# Substitutions in a minibinder against the sulfur carrier protein ThiS

An arginine projects from a surface loop of ThiS, a sulfur carrier protein from Pseudomonadota, beside a patch of nonpolar side chains. An 89-residue helical minibinder directed at this site was altered one mutant at a time. All structures, and all judgments of whether binding rose, fell or held, were computed rather than measured.

Target sequence: MSETLHVQLNGETRRLEPGATITALLEAERLAERRVAVEVNGEIVPRGRHAEHALRDGDKIEIVHALGGG

Starting binder: PNELTRLFNRIRDTFNRSIFAIIDLLEDPNIPRSKLRILRAFIKILKAGFFGARAVVDRDPEGSPASVRFAEGVLRVFEEILRILRGMQ

The predicted pose of the binder on its target:
């Protein structure tokens, strides 16, 4: 039984595949090429840990990046 | 652009520079938890200030003196945060 994850991203619900990492979330949000800071459940996750950090159902995620995109 | 718009552009630029400085600091795999907590606090202040300034520009595009004073305050806070971040590097 595949269990889709439901997380809060910047206050909005997002659906993720089971086993999704922060890296996978960034790819899905088209942020993989952007420099970002990521916070999960009130804790910053340093960039070197994004690929190994598995997200869990109900996680509260904040992604911060430069605004305006140039 | 009017004075409020020019201040908002500076706020956005300083926000972006601060975010990049934070991201650079977060490249350190041994960053201590105390520094992570400080950086998290800065991110919250930066977000609150930016969205507060954006809301003011949206509500008052002509830029009343009160709106200008608010934006100036936000910019001063952001410049101080950026100075502190650069001192951490």
């Amino acid at each position: 039984m595949s269990e889709t994850l439901h997380v809060q991203l910047n206050g909005e619900t997002r659906r993720l595949e089971p086993g999704a990492t922060i890296t996978a979330l960034l790819e899905a949000e088209r942020l993989a090429e952007r420099r970002v800071a990521v916070e999960v459940n009130g804790e910053i996750v340093p960039r070197g840990r994004h690929a190994e950090h598995a997200l869990r159902d109900g996680d509260k995620i904040e992604i911060v990046h430069a605004l305006g995109g140039g | 652009p009017n004075e409020l718009t020019r201040l908002f552009n500076r706020i956005r630029d300083t926000f972006n520079r601060s975010i990049f400085a934070i991201i650079d600091l977060l490249e350190d795999p041994n960053i201590p938890r105390s520094k992570l907590r400080i950086l998290r606090a800065f991110i919250k202040i930066l977000k609150a200030g930016f969205f507060g300034a954006r809301a003011v520009v949206d509500r008052d595009p002509e830029g009343s003196p009160a709106s200008v004073r608010f934006a100036e305050g936000v910019l001063r806070v952001f410049e101080e945060i950026l100075r502190i971040l650069r001192g951490m590097q």

The binder's first helix ran past target Arg35, Arg47 and the loop from His65 to Leu67. Its second helix faced target Ile44, Val64 and several glutamates. Each mutant was compared with the parent, meaning the best design up to that point. Residues below belong to the binder unless marked as the target's.

## Phenylalanine 20 to aspartate

Phe20, in the first helix, lay against target Arg35 and Ala66 and hydrogen-bonded to the arginine through its backbone. The aspartate mutant was predicted to bind more strongly and became the parent. Asp20 kept the backbone bond and added a salt bridge to target Arg35, suggesting that a complementary charge was worth more here than an aromatic ring.

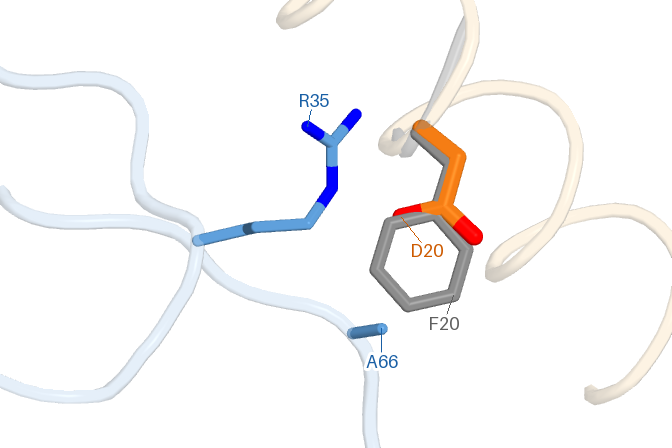
Phenylalanine 20 (old side chain, gray) to aspartate (new, orange), with target Arg35 and Ala66 (blue). Throughout, dashed lines are the polar contacts of just the one model drawn; the discussion ignores those that don't recur across predictions.

## Phenylalanine 8 to leucine, arginine 33 to glutamine, aspartate 58 to glutamate, glutamate 72 to arginine

Of these residues only Arg33, in the second helix, engaged the target steadily, through a salt bridge to its Glu43. With the parent as the baseline, the substitutions left predicted affinity about level and were not kept. Gln33 only grazed target Glu43, and Arg40 lost its packing against target Glu39. The Arg33 bridge therefore appeared dispensable.

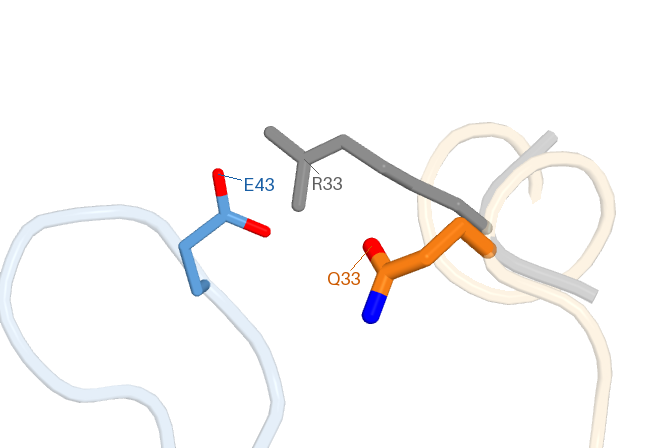
Arginine 33 to glutamine, with target Glu43.

## Glutamate 27 to glutamine

Glu27, at the end of the first helix, formed a salt bridge with target Arg47. Glutamine likely disfavored complex formation in the model and was dropped. It made only fleeting contact with the arginine. Since the two side chains are similar in shape, the missing charge was the probable cause.

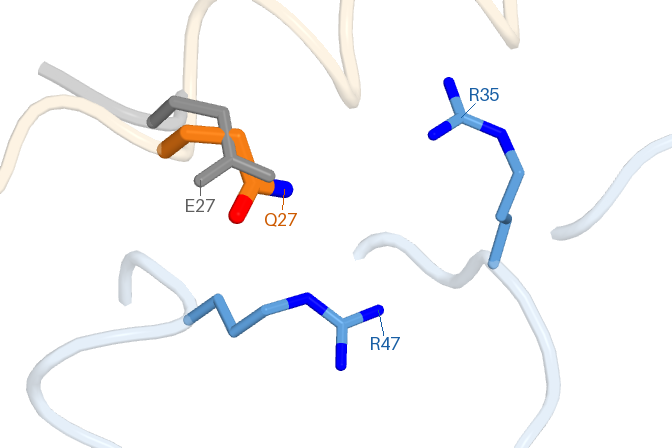
Glutamate 27 to glutamine, with target Arg35 and Arg47.

## Leucine 26 to phenylalanine

Leu26, in the first helix, rested on target Ala37 and Ile44. The predicted effect of phenylalanine was much weaker binding, and the parent stood. The ring reached the same residues, but Leu36 lost contact with target Ile44. The bulkier side chain may have crowded a patch shared by both helices.

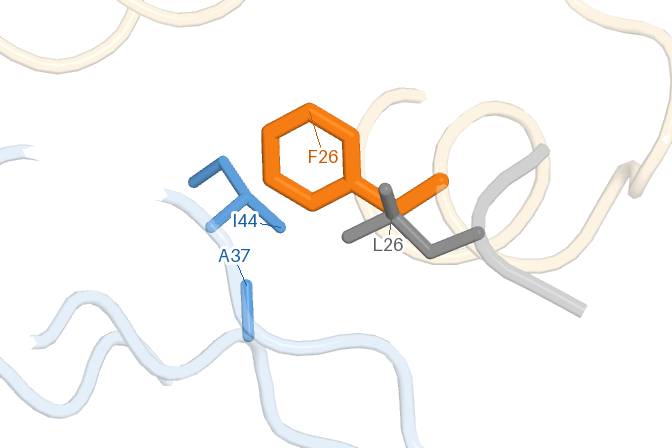
Leucine 26 to phenylalanine, with target Ala37 and Ile44.

## Isoleucine 19 to serine

Ile19, midway along the first helix, sat against target Val64 and His65. The serine mutant was predicted to bind far more weakly and was discarded. Ser19 made no lasting contact. Although Ile23 gained contact with target Arg47, Asn16 left target Ala66 and Asp20 lost its salt bridge. Nonpolar bulk at position 19 probably seated this stretch of helix.

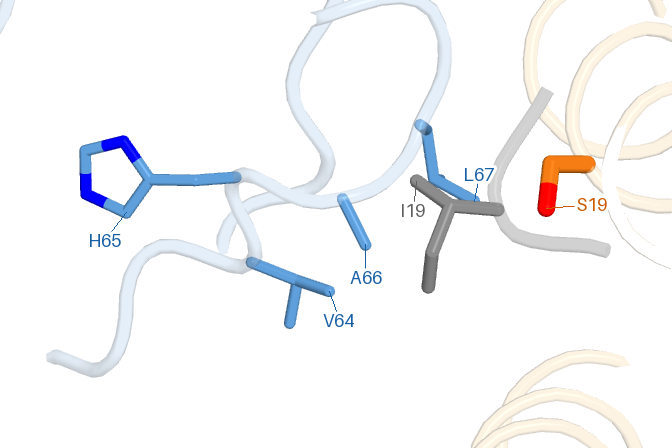
Isoleucine 19 to serine, with target Val64, His65, Ala66 and Leu67.

## Aspartate 24 to glutamate

Asp24, one turn from Asp20, also formed a salt bridge with target Arg35. Relative to the parent, glutamate lowered predicted affinity and was not retained. Glu24 scarcely reached the arginine. The charge was unchanged, so the extra methylene probably misplaced the carboxylate.

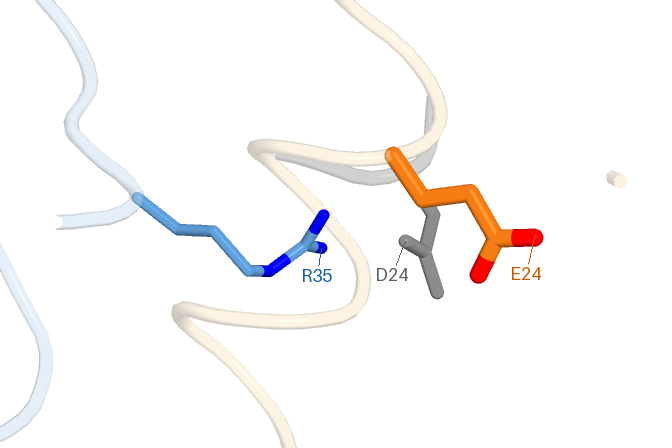
Aspartate 24 to glutamate, with target Arg35.

## Leucine 36 to lysine

Leu36, in the second helix, covered target Ile44. Lysine was computed to disfavor complex formation strongly and was rejected. It only brushed target Ile44 and Pro46, while Arg33 lost its salt bridge and Arg40 its packing against that isoleucine. A charged side chain seemed poorly suited to this nonpolar surface.

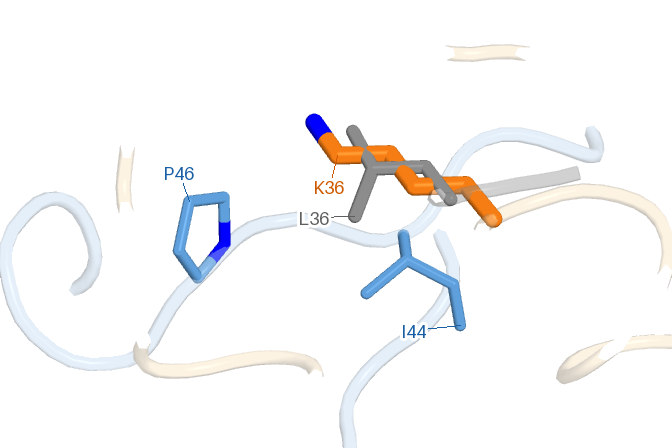
Leucine 36 to lysine, with target Ile44 and Pro46.

## Arginine 12 to tyrosine, asparagine 16 to valine, aspartate 20 to lysine, leucine 36 to glutamine

Arg12 skimmed target Gly68 and Gly69, and Asn16 lay against target Ala66 and Leu67, hydrogen-bonding to the leucine's backbone. Asp20 paired with target Arg35, and Leu36 covered target Ile44. The predicted effect was far weaker binding, so the parent remained. The mutant could not be placed reliably on the target. Repulsion between Lys20 and target Arg35 was plausible, but no single substitution could be blamed.

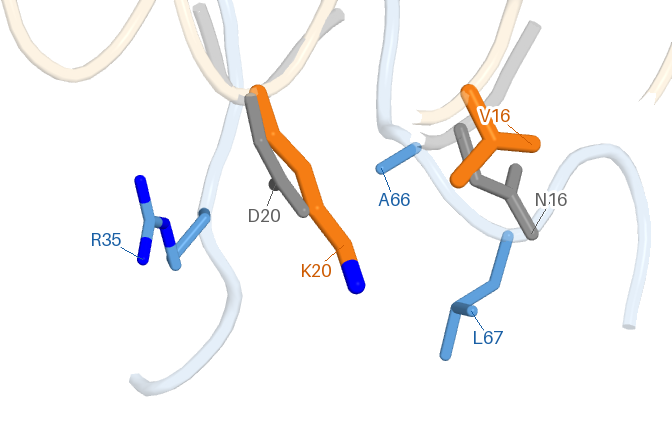
Aspartate 20 to lysine and asparagine 16 to valine, with target Arg35, Ala66 and Leu67.

## Asparagine 16 to tyrosine

Asn16, in the first helix, combined contact with target Ala66 and Leu67 with a hydrogen bond to the latter's backbone. The tyrosine mutant was expected to bind more weakly and was set aside. Tyr16 touched both residues but lacked the bond, and Phe15 and Phe50 lost hold of target Leu67. The small amide probably positioned this loop in a way the ring could not.

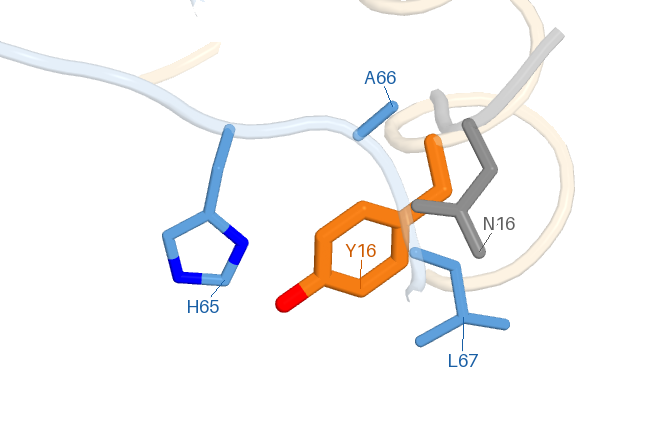
Asparagine 16 to tyrosine, with target His65, Ala66 and Leu67.

## Arginine 12 to isoleucine, glutamate 27 to leucine, arginine 33 to alanine, phenylalanine 50 to glutamine

Arg12 was at the fringe of the interface, Glu27 and Arg33 paired with target Arg47 and Glu43, and Phe50 lay against target Leu67. Against the parent, the substitutions kept predicted affinity near baseline and were not adopted. Both salt bridges disappeared, as did Arg40's bridge and packing with target Glu39. Ile12 and Gln50 both contacted target Leu67. The added nonpolar contact from Ile12 may have offset the losses, though this was not tested separately.

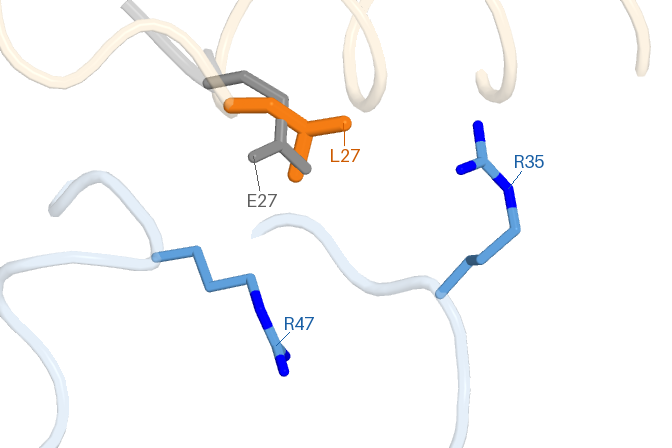
Glutamate 27 to leucine, with target Arg35 and Arg47.

## Isoleucine 23 to proline

Ile23, in the first helix, leaned on target Arg35 and Val36. Proline likely disfavored the modelled complex and was dropped. It kept both contacts, and Pro29 gained one with target Arg49, but Asp20 lost its salt bridge. Proline lacks a backbone amide hydrogen and may have distorted the helix.

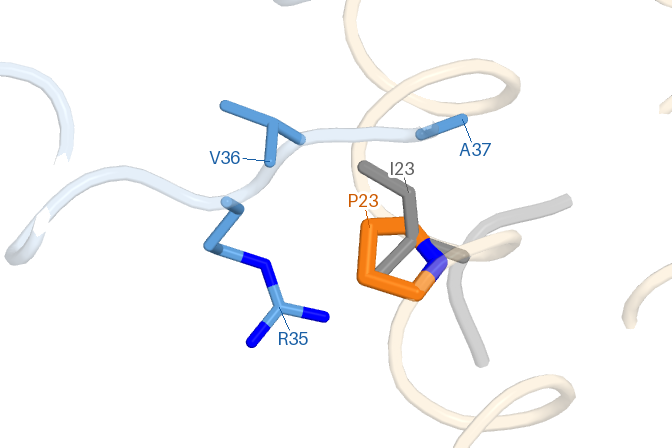
Isoleucine 23 to proline, with target Arg35, Val36 and Ala37.

## Isoleucine 23 to leucine

The same isoleucine, lying against target Arg35 and Val36, was next replaced by its isomer. The predicted binding was neither stronger nor weaker, and the parent was kept. Leu23 also reached target Ala37 and formed a backbone hydrogen bond to target Arg35, while Asp20 lost its hydrogen bond and salt bridge there. The gains and losses apparently cancelled.

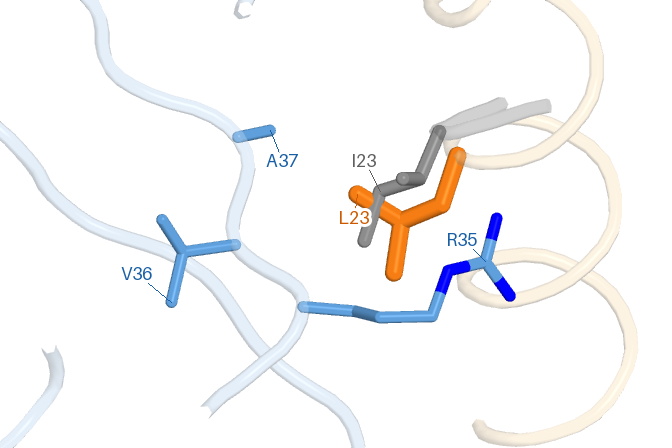
Isoleucine 23 to leucine, with target Arg35, Val36 and Ala37.

## Aspartate 13 to serine, leucine 36 to methionine, leucine 39 to tyrosine, isoleucine 43 to proline

Asp13 made no steady contact. In the second helix, Leu36 covered target Ile44, Leu39 brushed it, and Ile43 lightly touched target Ala37, Ile44 and Val64. This mutant was predicted to bind more weakly and was not kept. Met36 stayed on target Ile44, Pro43 met target Val64, Ile19 gained target Ala66, and Tyr39 had no lasting partner. Arg40 lost its packing against target Ile44, and Lys47 its salt bridge to target Glu62. A proline within the helix was a plausible but unisolated cause.

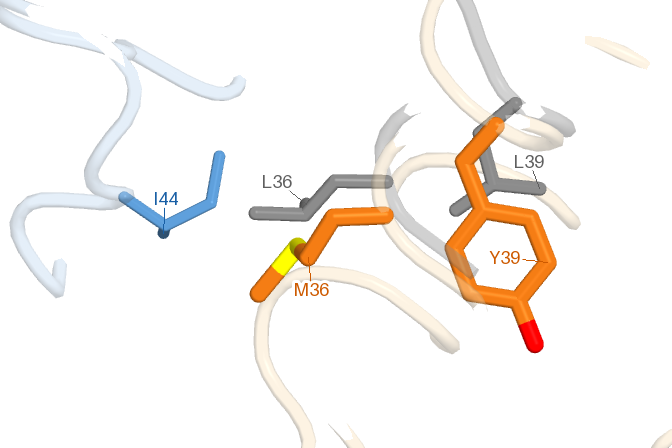
Leucine 36 to methionine and leucine 39 to tyrosine, with target Ile44 and the old binder superposed on the new pose.

## Aspartate 13 to serine, isoleucine 23 to serine, leucine 26 to glutamine, glutamate 27 to methionine

Asp13 lay outside the interface. Ile23 contacted target Arg35 and Val36, Leu26 contacted target Ala37 and Ile44, and Glu27 paired with target Arg47. With the parent as the baseline, the substitutions sharply lowered predicted affinity and were discarded. Ser23 hydrogen-bonded to target Val36 and Arg47, Gln26 shifted to form backbone bonds with target Arg47 and Gly48, and Met27 lay along that arginine without a salt bridge. The new polar contacts probably could not repay the lost nonpolar packing and charge pairing.

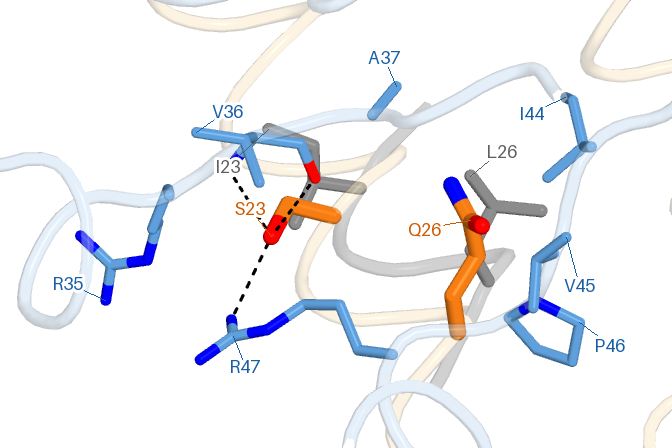
Leucine 26 to glutamine and isoleucine 23 to serine, with target Arg35 to Ala37 and Ile44 to Arg47.

## Lysine 47 to glutamine

Lys47, in the second helix, formed a salt bridge with target Glu62. Glutamine likely favored complex formation in the model, and this mutant became the parent. Gln47 only grazed target Glu62 and Val64, but Lys44 took over the bridge. Removing one of two neighboring positive charges may have let the other pair more favorably.

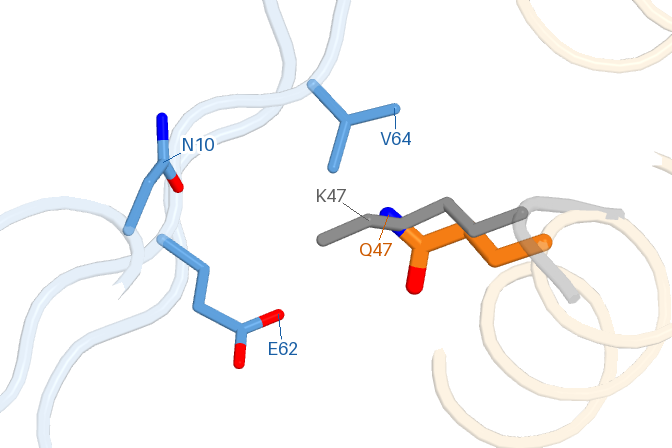
Lysine 47 to glutamine, with target Asn10, Glu62 and Val64.

## Leucine 4 to alanine, isoleucine 23 to tyrosine, glutamate 27 to aspartate, proline 29 to aspartate

In this parent, Ile23 lay against target Arg35, Val36 and Ala37, and Glu27 only brushed target Arg35 and Arg47. Leu4 and the loop residue Pro29 had no steady partners. The predicted effect was stronger binding, and all four substitutions were carried forward.

Tyr23 extended to target Arg47, hydrogen-bonding through both side chain and backbone, and Asp27 formed a salt bridge with it. Asp29 hydrogen-bonded to the backbone of target Gly48 and, through its own backbone, to target Arg49. Leu26 gained a backbone bond to target Arg47, while Asp20 lost its backbone bond to target Arg35. This network around the short target helix probably explained the gain, though no substitution could be credited alone.

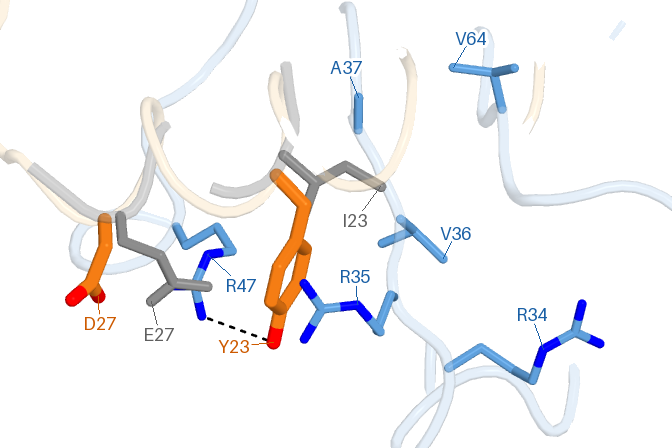
Isoleucine 23 to tyrosine and glutamate 27 to aspartate, with target Arg34 to Ala37, Arg47 and Val64.

## Phenylalanine 50 to tyrosine

Phe50, in the second helix, rested against target Leu67. The tyrosine mutant was predicted to bind about as strongly as the parent, which was retained. Tyr50 made the same contact, and its hydroxyl apparently added nothing.

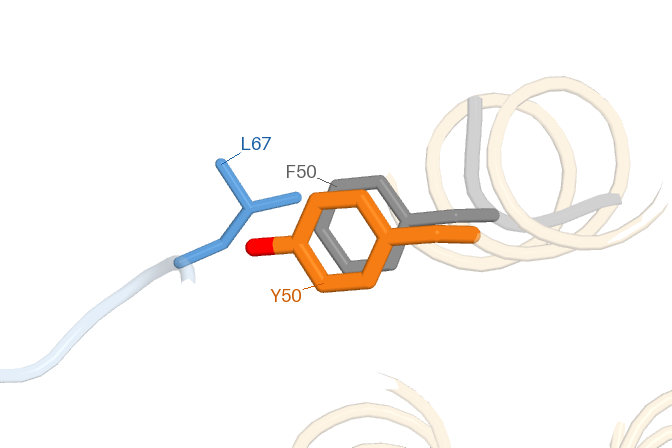
Phenylalanine 50 to tyrosine, with target Leu67.

## Leucine 26 to valine, aspartate 29 to proline, arginine 33 to alanine, arginine 40 to glutamate

Leu26 lay on target Ala37 and Ile44, Asp29 bonded to target Gly48 and Arg49, and Arg33 paired with target Glu43. Arg40 bridged to target Glu39, bonded to the backbone of target Gly42 and contacted target Ile44. Relative to the parent, the substitutions greatly lowered predicted affinity and were rejected. Val26 no longer reached target Ala37, Pro29 lost the loop's hydrogen bonds, and Ala33 had no partner. Glu40 bonded to the backbone of target Ile44, but neither it nor Lys44 paired with target Glu39. Charge reversal beside an acidic patch probably contributed, along with the other losses.

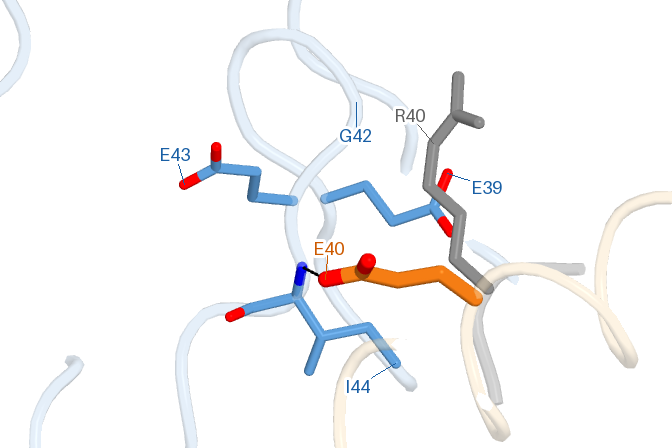
Arginine 40 to glutamate, with target Glu39, Gly42, Glu43 and Ile44.

## Isoleucine 19 to leucine, isoleucine 31 to valine, arginine 33 to histidine, leucine 36 to glutamate

Ile19 contacted target Val64 and His65, the loop residue Ile31 touched target Pro46, Arg33 paired with target Glu43, and Leu36 covered target Ile44 and Pro46. The substitutions were computed to disfavor complex formation strongly and were not kept. Leu19 preserved its contacts, but Val31 and Glu36 lost target Pro46 and His33 lost the salt bridge. Tyr23 left target Arg47 for target Ala37 and the backbones of target Arg35 and Val64. Although Glu36 bonded to the backbone of target Ile44, its charge was a likely liability, as with lysine earlier.

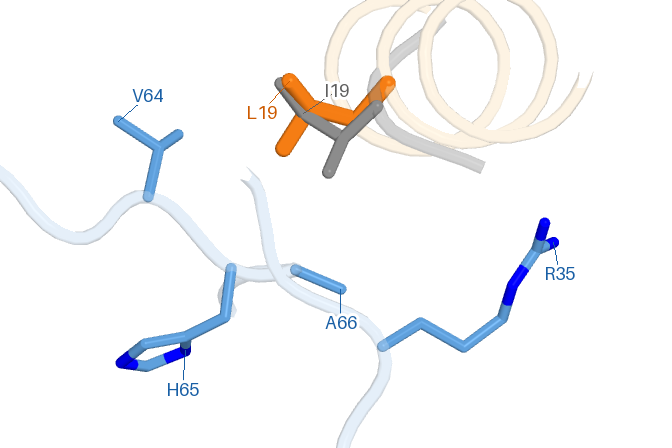
Isoleucine 19 to leucine, with target Arg35, Val64, His65 and Ala66.

## The final design and the preferences of the site

The best design carried leucine 4 to alanine, phenylalanine 20 to aspartate, isoleucine 23 to tyrosine, glutamate 27 to aspartate, proline 29 to aspartate and lysine 47 to glutamine. It was predicted to bind far more strongly than the starting binder, with a confidently modelled interface.

Final binder: PNEATRLFNRIRDTFNRSIDAIYDLLDDDNIPRSKLRILRAFIKILQAGFFGARAVVDRDPEGSPASVRFAEGVLRVFEEILRILRGMQ

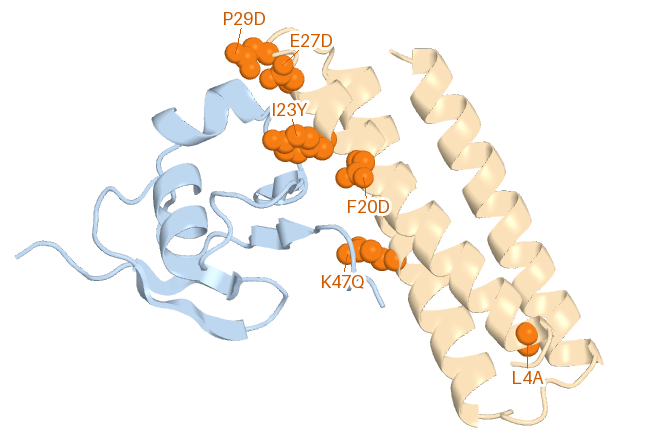
The final complex, with the target in pale blue, the binder in pale orange and side chains that differ from the start as orange spheres.

The predictions favored a nonpolar center, with Ile19 against target Val64 and His65 and with Leu26 and Leu36 sharing target Ile44. Around it they favored complementary charges: aspartates at positions 20 and 24 for target Arg35, and Arg40 and Lys44 for target Glu39 and Glu62, with neutral glutamine at position 47. Tyr23, Asp27 and Asp29 were favored as a group against target Arg47 to Arg49, and the small amide of Asn16 suited the backbone of target Leu67. Positions 33 and 50 appeared tolerant.

The predictions disfavored a small polar residue at position 19, an aromatic ring at 16 or 26, a longer acid at 24, a charge at 36 and proline within the contacting helices. New hydrogen bonds did not rescue predicted binding in mutants that gave up the nonpolar center.